# Design review: a nanobody for the OB-fold face of a Nitrospirota Zn-ribbon protein

The target is a Zn-ribbon domain-containing OB-fold protein from Nitrospirota, and the binder is a nanobody. The site poses a mixed chemical problem. Greasy side chains lie on its strands, arginines and a few acids surround them, and the strand backbone itself offers hydrogen bonds. A binder has to cover the nonpolar surface, answer the charges and pair with the backbone, all at once. Every label of better or worse below rests on a predicted score for the interface, and the structures are computed too; nothing here was measured.

Target sequence: MARKKKEPRPDVVPFEIPDRIEMNYRYSYGGISPFFRAIKEEANLLGSRCARCKKTYLPPRINCSQCYRPTKWVPLGNEGTVITCTTVYYATSRFFSKTPFVCAYIRVDGADTLLLQNIILDDVTQARPGIRVRALFRPERKGEMADFYFVPV

Starting nanobody: EVQLVESGGGLVQPGGSLRLSCAASGFTFSRSIFAWFRQAPGKEREGVSGIVIIAGETYYADSVKGRFTISSDNAKNTVYLQMNSLRPEDTAVYYCARTKLLDVLNIDPKTYDYWGKGTLVTVSS

Computed backbone of the complex, before any changes:
């Protein structure tokens, strides 16, 4: 009588090999370049509005998602309301130099769409839908989303 | 009542170091933006450094970059300015200031709403 227990097959267990892929390239933001220029040069959130559908986009869209007509640029304020959020406890991106942090969809006042951005709180456990936030822009800006973040009002 | 009390000033030789402290009370520390300003005799008040407490974001005047470090201890409601490699041109009264209303971190005195009384730093042989 064989007493062989079925030996576990070697499972395919992923093991991590540290590696880094870097690419250098140049790109244009195309038709939404004014949004990133406003961040860099004005420290301002620039949305776009379809007058026909009465819908204001932030992030902006060149054309309305409903009627496809061109939109017009509209400056927005820097305050908004958190619609949904989550706390990130582990991050490997150099864009997140410190954990924990809160990542949120924020409705900026005057926009009909949501902006995804980080919120900095001293107590991340207080992050919840409904809190009021405002954008704070870094003094040296490159024209990218990392140039600003939200803080509680 | 909001109060800002600076300390740590004094006489130091060129190349020396001092650490200034700004003790804050009477408001929510974590939601504040603090800055250090200085005023030398016969000169306008100029910005030195600033910090957004909740984010840890800092800013420095070009004349002090690499020599001065702003920091905070939130448990003590205190902002610090570590000043290294001091030069005679750093001689001034140093003021701590606070605001909640900045959209962009800056060191423009017009945007700060509370001020301490200052502490004298003298850099001389």
């Amino acid at each position: 009588m064989a007493r062989k227990k079925k030996e576990p097959r070697p499972d395919v267990v992923p093991f991590e090999i540290p590696d880094r892929i870097e690419m250098n390239y140049r790109y244009s933001y195309g038709g939404i370049s004014p949004f990133f220029r406003a961040i860099k040069e004005e420290a301002n959130l620039l949305g776009s509005r379809c007058a026909r559908c009465k819908k204001t986009y932030l992030p902006p869209r060149i054309n309305c998602s409903q009627c496809y007509r061109p939109t017009k640029w509209v400056p927005l304020g820097n305050e908004g309301t958190v619609i949904t959020c989550t706390t990130v406890y582990y991050a490997t991106s150099r864009f997140f130099s410190k954990t924990p942090f809160v990542c949120a969809y924020i409705r900026v006042d005057g926009a009909d769409t949501l902006l995804l951005q980080n919120i900095i709180l001293d107590d991340v456990t207080q992050a919840r839908p409904g809190i009021r936030v405002r954008a704070l822009f870094r003094p040296e800006r490159k024209g990218e989303m990392a140039d600003f973040y939200f803080v509680p009002v | 009542e909001v109060q800002l009390v600076e300390s740590g000033g004094g006489l130091v030789q060129p190349g020396g170091s001092l650490r200034l402290s700004c003790a804050a009370s009477g408001f929510t520390f974590s939601r504040s933006i603090f800055a250090w300003f200085r005023q030398a005799p016969g000169k306008e008040r100029e910005g030195v450094s600033g910090i957004v407490i909740i984010a840890g974001e800092t800013y420095y005047a070009d004349s002090v970059k690499g020599r001065f470090t702003i920091s905070s201890d939130n448990a003590k409601n205190t902002v610090y300015l570590q000043m290294n490699s001091l030069r005679p041109e750093d001689t001034a009264v140093y003021y701590c200031a606070r605001t909640k209303l900045l959209d962009v971190l800056n060191i423009d005195p017009k945007t700060y709403d509370y001020w301490g009384k200052g502490t004298l730093v003298t850099v001389s042989s």

Residues are numbered sequentially along each chain. In the starting design, CDR2 covered most of the nonpolar surface: I54 lay against the target's I120, L121, D122, V151 and P152, while V52 met L136 and A55 met I120 and Y149. Nearby, E57 formed a salt bridge with the target's R138, and Y59 rested on P139. From CDR1, S30 hydrogen-bonded to D122 and R31 sat against P152. In CDR3, the backbone of L102 bonded to R134, and D103 paired backbone to backbone with F137 and also bonded to N78. Framework K65 made a salt bridge with E140. Below, "the parent" means the best design so far, starting with this one.

Design 1. Two neighbors in the middle of CDR3 changed together, L102->Q/D103->Y. The result was less likely to bind than the parent, by the model. The binder's L102 had held the target's R134 through its backbone; Q102 lost that bond and only grazed A135 and L136. Y103 kept the backbone pairing with F137 and lay against N78 and R134, but the hydrogen bond to N78 was gone. The lost polar contacts may account for the drop. The parent stayed the same.

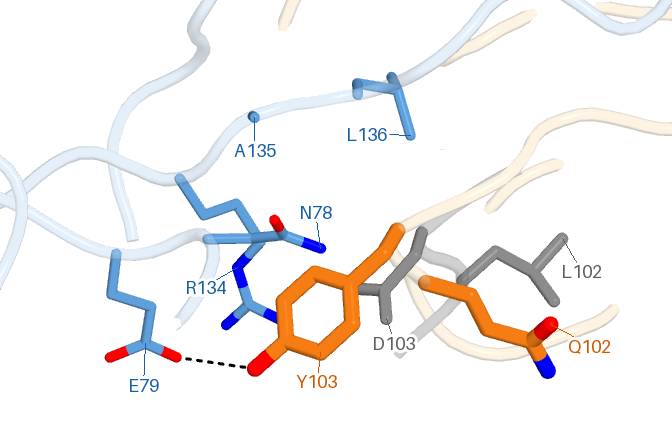
Close-up of L102->Q/D103->Y near target residues N78, R134 and L136, with the old side chains gray, the new ones orange and the target's residues blue. Each close-up shows one of several predicted models, with close polar atoms joined by dashes; the text counts only contacts that most of the models share.

Design 2. The replacements were L102->I/V104->Y, again in CDR3. By the model, this design was less likely to bind, and the parent was kept. I102 no longer made the backbone hydrogen bond to the target's R134. V104 had touched A43, L136, F137, R138 and R141 only lightly, whereas Y104 settled firmly against A43 and F137. The extra aromatic contact apparently did not make up for the lost bond.

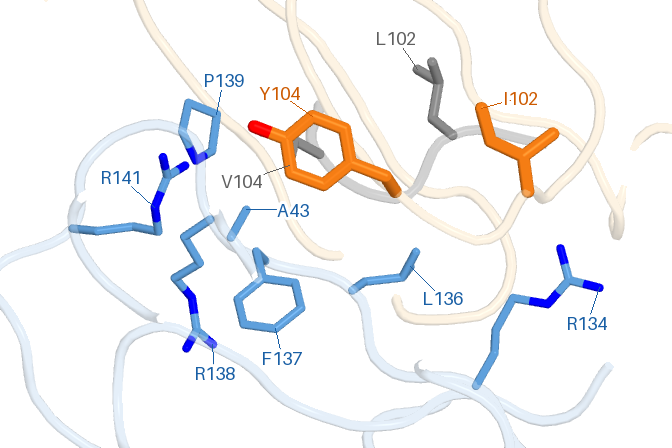
Close-up of L102->I/V104->Y near target residues A43, R134, L136 and F137.

Design 3. I54->Y in CDR2 was paired with V104->L in CDR3. The model rated the pair much less likely to bind than the parent, which stayed in place. In the parent, I54 filled a largely nonpolar patch made by the target's I120, L121, V151 and P152, beside D122. With both replacements, the prediction gave no dependable placement, so no new contacts can be read. Tyrosine's larger, partly polar side chain may suit that patch poorly, though L104 could share the blame.

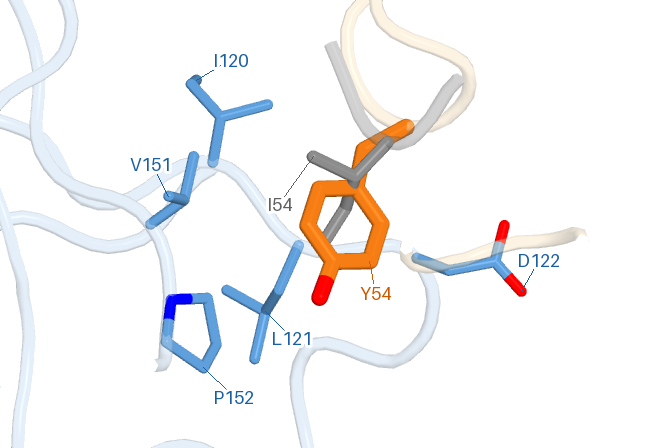
Close-up of I54->Y near target residues I120, L121, D122, V151 and P152.

Design 4. CDR3 took L102->D/V104->T. Less likely to bind, by the model, it left the parent unchanged. T104 gained a side-chain hydrogen bond to the backbone of the target's F137. D102, however, lost the backbone bond to R134 and kept only slight contact with R134 and L136. An acid beside an arginine looks favorable by charge, but that attraction evidently did not secure the contact here.

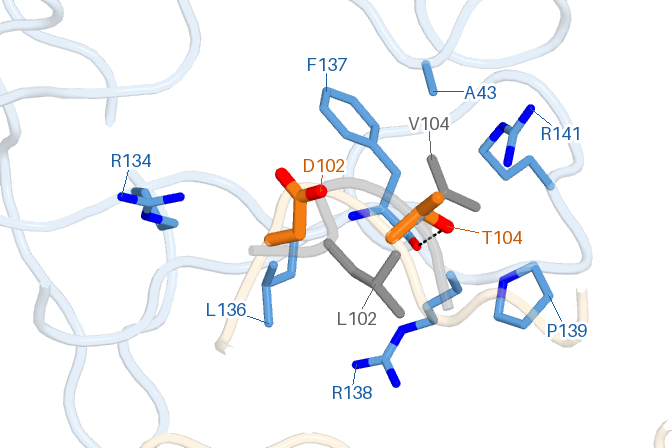
Close-up of L102->D/V104->T near target residues A43, R134, L136, F137 and R141.

Design 5. R31->G in CDR1 was combined with L105->Q in CDR3. This design was much less likely to bind, by the model, so neither replacement was carried forward. The parent's R31 rested on the target's P152, and L105 made light contact with L136, F137 and P139. The variant had no reliable predicted pose. Glycine has no side chain to reach the target, and glutamine is more polar than leucine; either could have hurt.

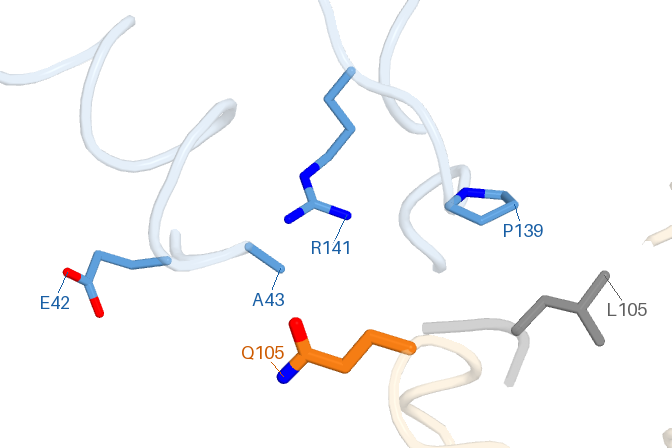
L105->Q laid onto the parent's pose, near target residues A43, P139 and R141.

Design 6. The replacements were L101->N/L102->V, side by side in CDR3. By the model, the design was more likely to bind than the parent, and both replacements were carried forward. L101 had only brushed the target's R134, and N101 made no lasting contact. V102 kept the backbone bond to R134, while the binder's unchanged I33, in CDR1, now lay against L136. A smaller nonpolar residue at 102 was thus compatible with the bond, but the two effects cannot be separated.

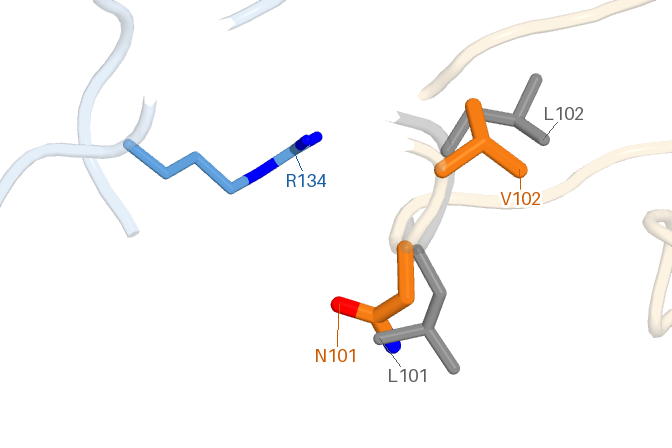
Close-up of L101->N/L102->V near target residue R134.

Design 7. On the new parent, R31->K in CDR1 came with V104->Y in CDR3. The pair was much less likely to bind, by the model, and was dropped. R31 had met the target's P152 and used its side chain to hydrogen-bond to the backbone of V153; V104 had lain against F137. None of these contacts could be traced in the variant, whose pose was uncertain. Lysine keeps the positive charge but has fewer hydrogen-bonding groups than arginine, which may matter here.

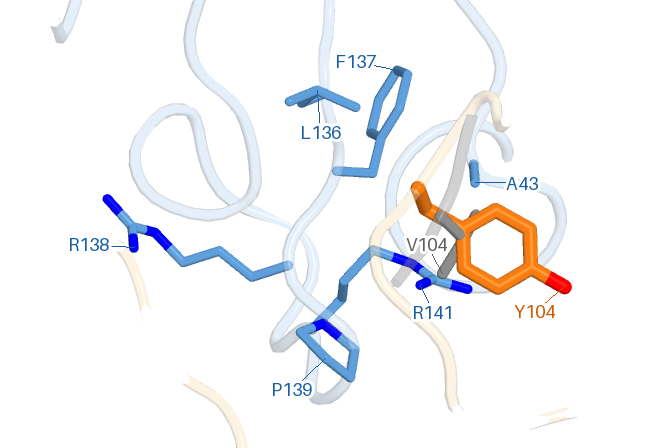
Close-up of V104->Y near target residues A43, L136, F137 and R141.

Design 8. I33->V in CDR1 joined I54->H in CDR2. Compared with the parent, this one was much less likely to bind, by the model, and the parent remained. I33 had covered the target's L136, and I54 the patch from I120 to P152. The variant's placement was too unsure to show what replaced them. Histidine is more polar than isoleucine, a likely handicap on a nonpolar surface, but the smaller V33 changed at the same time.

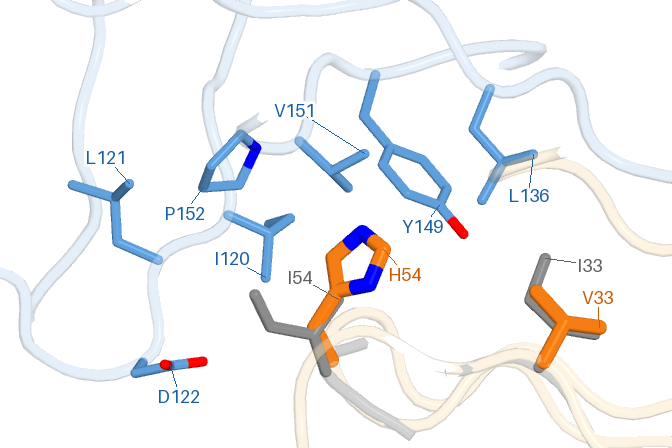
I33->V/I54->H laid onto the parent's pose, near target residues I120, L136, V151 and P152.

Design 9. Three replacements went in together: V52->W/I54->L in CDR2 and L105->I in CDR3. The outcome was much less likely to bind, by the model, with no change of parent. Before, V52 touched the target's L136, I54 covered its nonpolar patch, and L105 paired backbone to backbone with F137 while resting on P139. No trustworthy pose emerged afterward. Tryptophan's bulk may have been hard to fit at 52, but all three residues remain suspects.

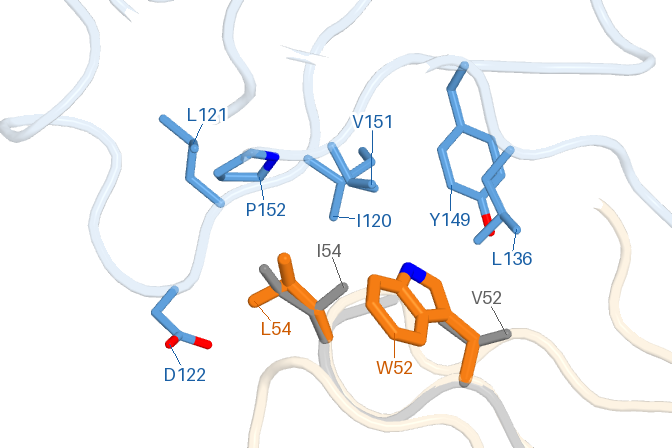
Close-up of V52->W/I54->L near target residues I120, L136, Y149 and V151.

Design 10. The set was I33->F in CDR1, E57->W in CDR2 and L105->F in CDR3. Here too the design was much less likely to bind than the parent, by the model, and was set aside. F33 still met the target's L136, and F105 kept both its pairing with F137 and its contact with P139. The clear change was at 57: glutamate's salt bridge with R138 and hydrogen bond to Y149 gave way to tryptophan's contacts with L136, F137, R138 and Y149. Losing a negative charge opposite an arginine is a plausible cause.

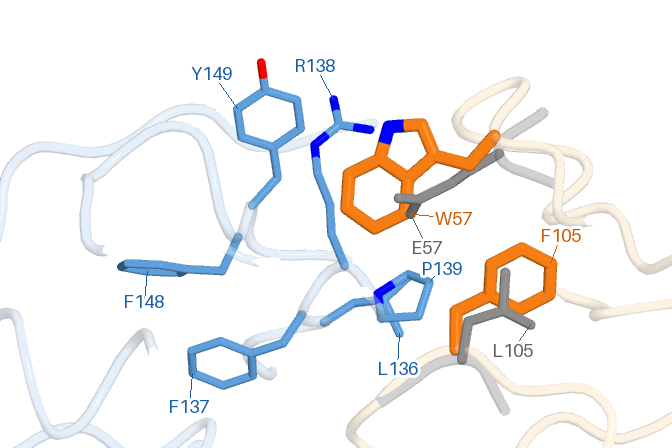
Close-up of E57->W/L105->F near target residues F137, R138, P139 and Y149.

Design 11. CDR2 received I54->V/Y59->K. By the model, it was about as likely to bind as the parent, which was retained. V54 still covered the target's I120, L121, D122 and V151, lost P152, and gained a backbone hydrogen bond to the target's K98. K59 stayed against P139, though R31 let go of P152. Valine is nonpolar and only slightly smaller than isoleucine, which may be why most of the contact survived.

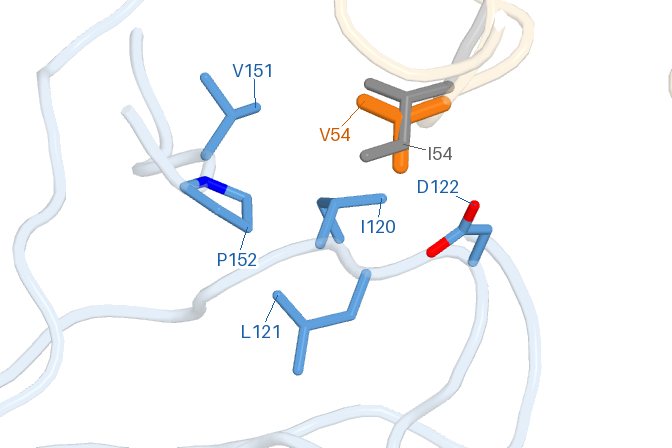
Close-up of I54->V near target residues I120, L121, D122, V151 and P152.

Design 12. F34->M in CDR1 was paired with V52->A in CDR2. More likely to bind than the parent, by the model, this design became the new parent with both replacements. Residue 34 had no lasting target contact before or after. A52 gave up V52's contact with the target's L136 and only skimmed Y149. Elsewhere, R31 formed a salt bridge with D122 but lost its bond to the V153 backbone, and L105 reached L136. The smaller alanine may have let neighbors resettle, but the contacts do not prove it.

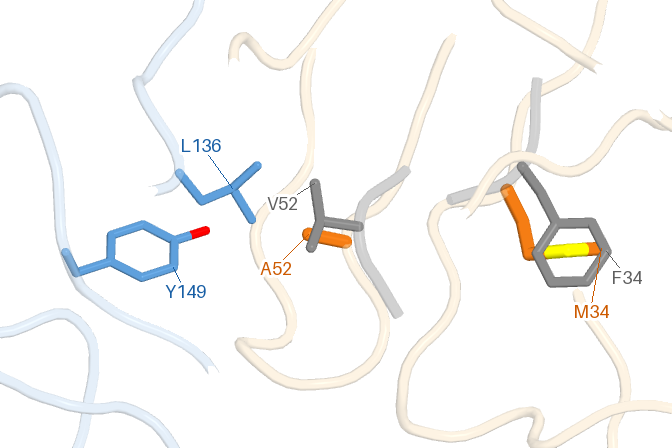
Close-up of F34->M/V52->A near target residues L136 and Y149.

Design 13. The replacements were A55->R in CDR2 and K100->V in CDR3. This was much less likely to bind, by the model, so the parent held. A55 had lain against the target's Y149, and the backbone of K100 had bonded to R134. Neither contact could be confirmed in the variant. A large, charged arginine in place of small alanine probably crowds this spot, though K100->V cannot be cleared.

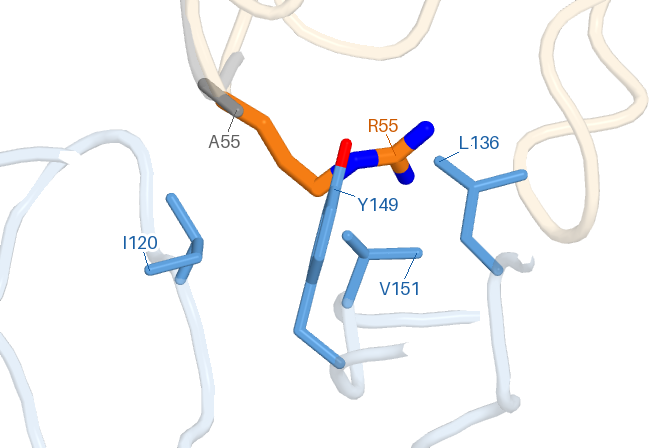
A55->R laid onto the parent's pose, near target residues I120, L136, Y149 and V151.

Design 14. CDR3 took three replacements, T99->N/V102->D/T111->D. By the model, the design was more likely to bind than the parent, and all three were carried forward. D102 kept the backbone bond to the target's R134; residues 99 and 111 had no steady contact before or after. R31 gained a backbone bond to R134 but lost its contacts with D122 and P152, and S30 also lost D122. A52 now met L136, and A55 met I120. The acid's charge may suit R134, yet D102 had fared worse beside T104, so its setting matters.

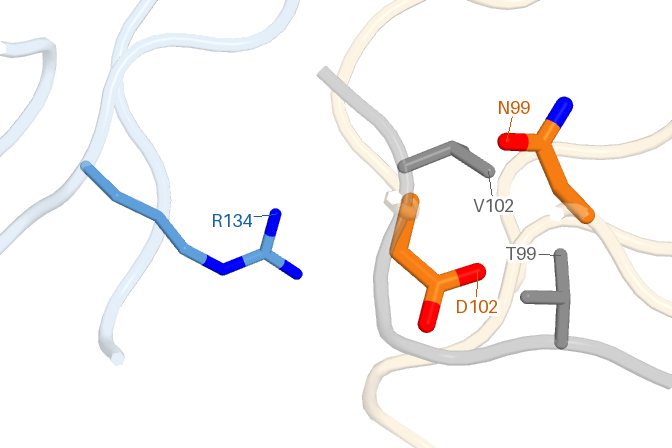
Close-up of T99->N/V102->D near target residue R134.

Design 15. D103->N/L105->I altered two CDR3 positions. The model made this design much less likely to bind, and the parent stood. N103 and I105 both kept their backbone pairing with the target's F137; N103 even reached N78, and I105 still rested on P139. The losses were elsewhere: A52 from L136, A55 from I120 and V104 from F137. Replacing aspartate also removed a negative charge from this arginine-rich surface, which may have contributed.

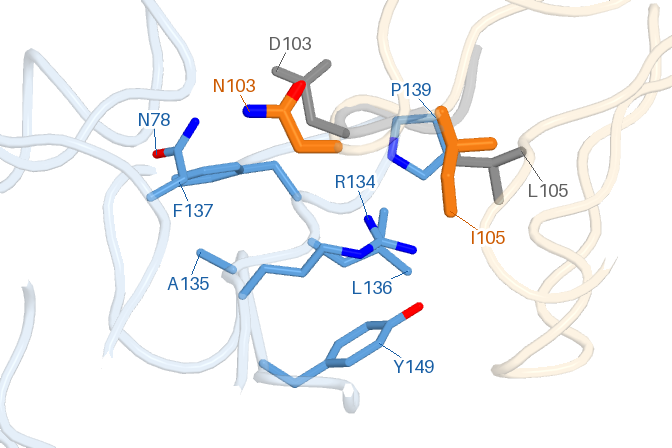
Close-up of D103->N/L105->I near target residues N78, R134, F137 and P139.

Design 16. The replacements were D102->Q/V104->I in CDR3. It was less likely to bind than the parent, by the model, and was not adopted. Q102 kept the backbone bond to the target's R134, I104 still lay against A43 and F137, and I54 even gained L121. The listed contacts therefore do not explain the drop. The loss of the acid's charge near R134 is one possibility.

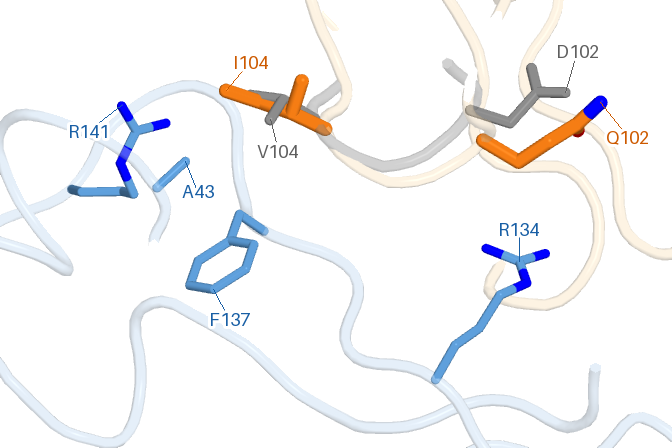
Close-up of D102->Q/V104->I near target residues A43, R134, F137 and R141.

Design 14 was the best overall, and much more likely to bind than the starting design, by the model. It carries L101->N, L102->D, F34->M, V52->A, T99->N and T111->D.

Final nanobody: EVQLVESGGGLVQPGGSLRLSCAASGFTFSRSIMAWFRQAPGKEREGVSGIAIIAGETYYADSVKGRFTISSDNAKNTVYLQMNSLRPEDTAVYYCARNKNDDVLNIDPKDYDYWGKGTLVTVSS

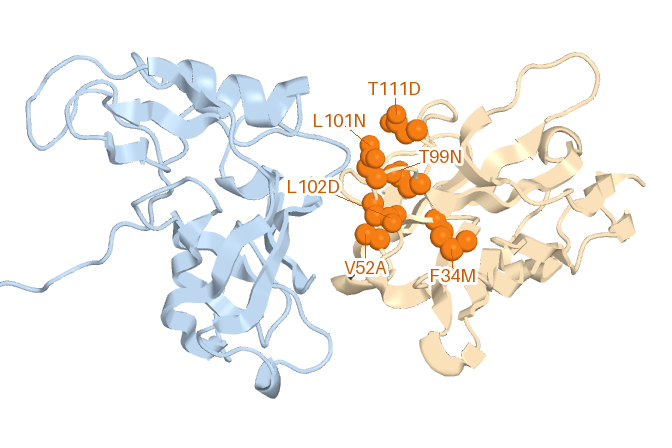
The whole final complex, with the target pale blue, the binder pale orange and the side chains that differ from the start shown as orange spheres.

What does this target want from a binder? The predictions favor a nonpolar, medium-sized side chain at 54, set against the target's V151 and P152: isoleucine stayed, valine was about equal with Y59->K, and designs with tyrosine, histidine or leucine did much worse. Small residues suit the neighboring positions. Alanine at 52 came with a gain and tryptophan with a large loss, while arginine at 55 also accompanied a large loss. Glutamate at 57 is worth keeping for its salt bridge with R138.

In CDR3, the predictions favor keeping the backbone bond from 102 to R134 and the pairing of 103 and 105 with F137. Those bonds are not sufficient, since some weaker designs retained them. Aspartate at 102 belongs to the best design but failed in another setting. Aspartate at 103, valine at 104 and leucine at 105 outlasted every alternative tried, as did arginine at 31 and isoleucine at 33 in CDR1. The predictions advise against adding bulk or polarity on the nonpolar patch, or giving up acids that face arginines. Because every design changed at least two residues, these are leanings about positions, not proof about single replacements; testing them one at a time would be the natural next step.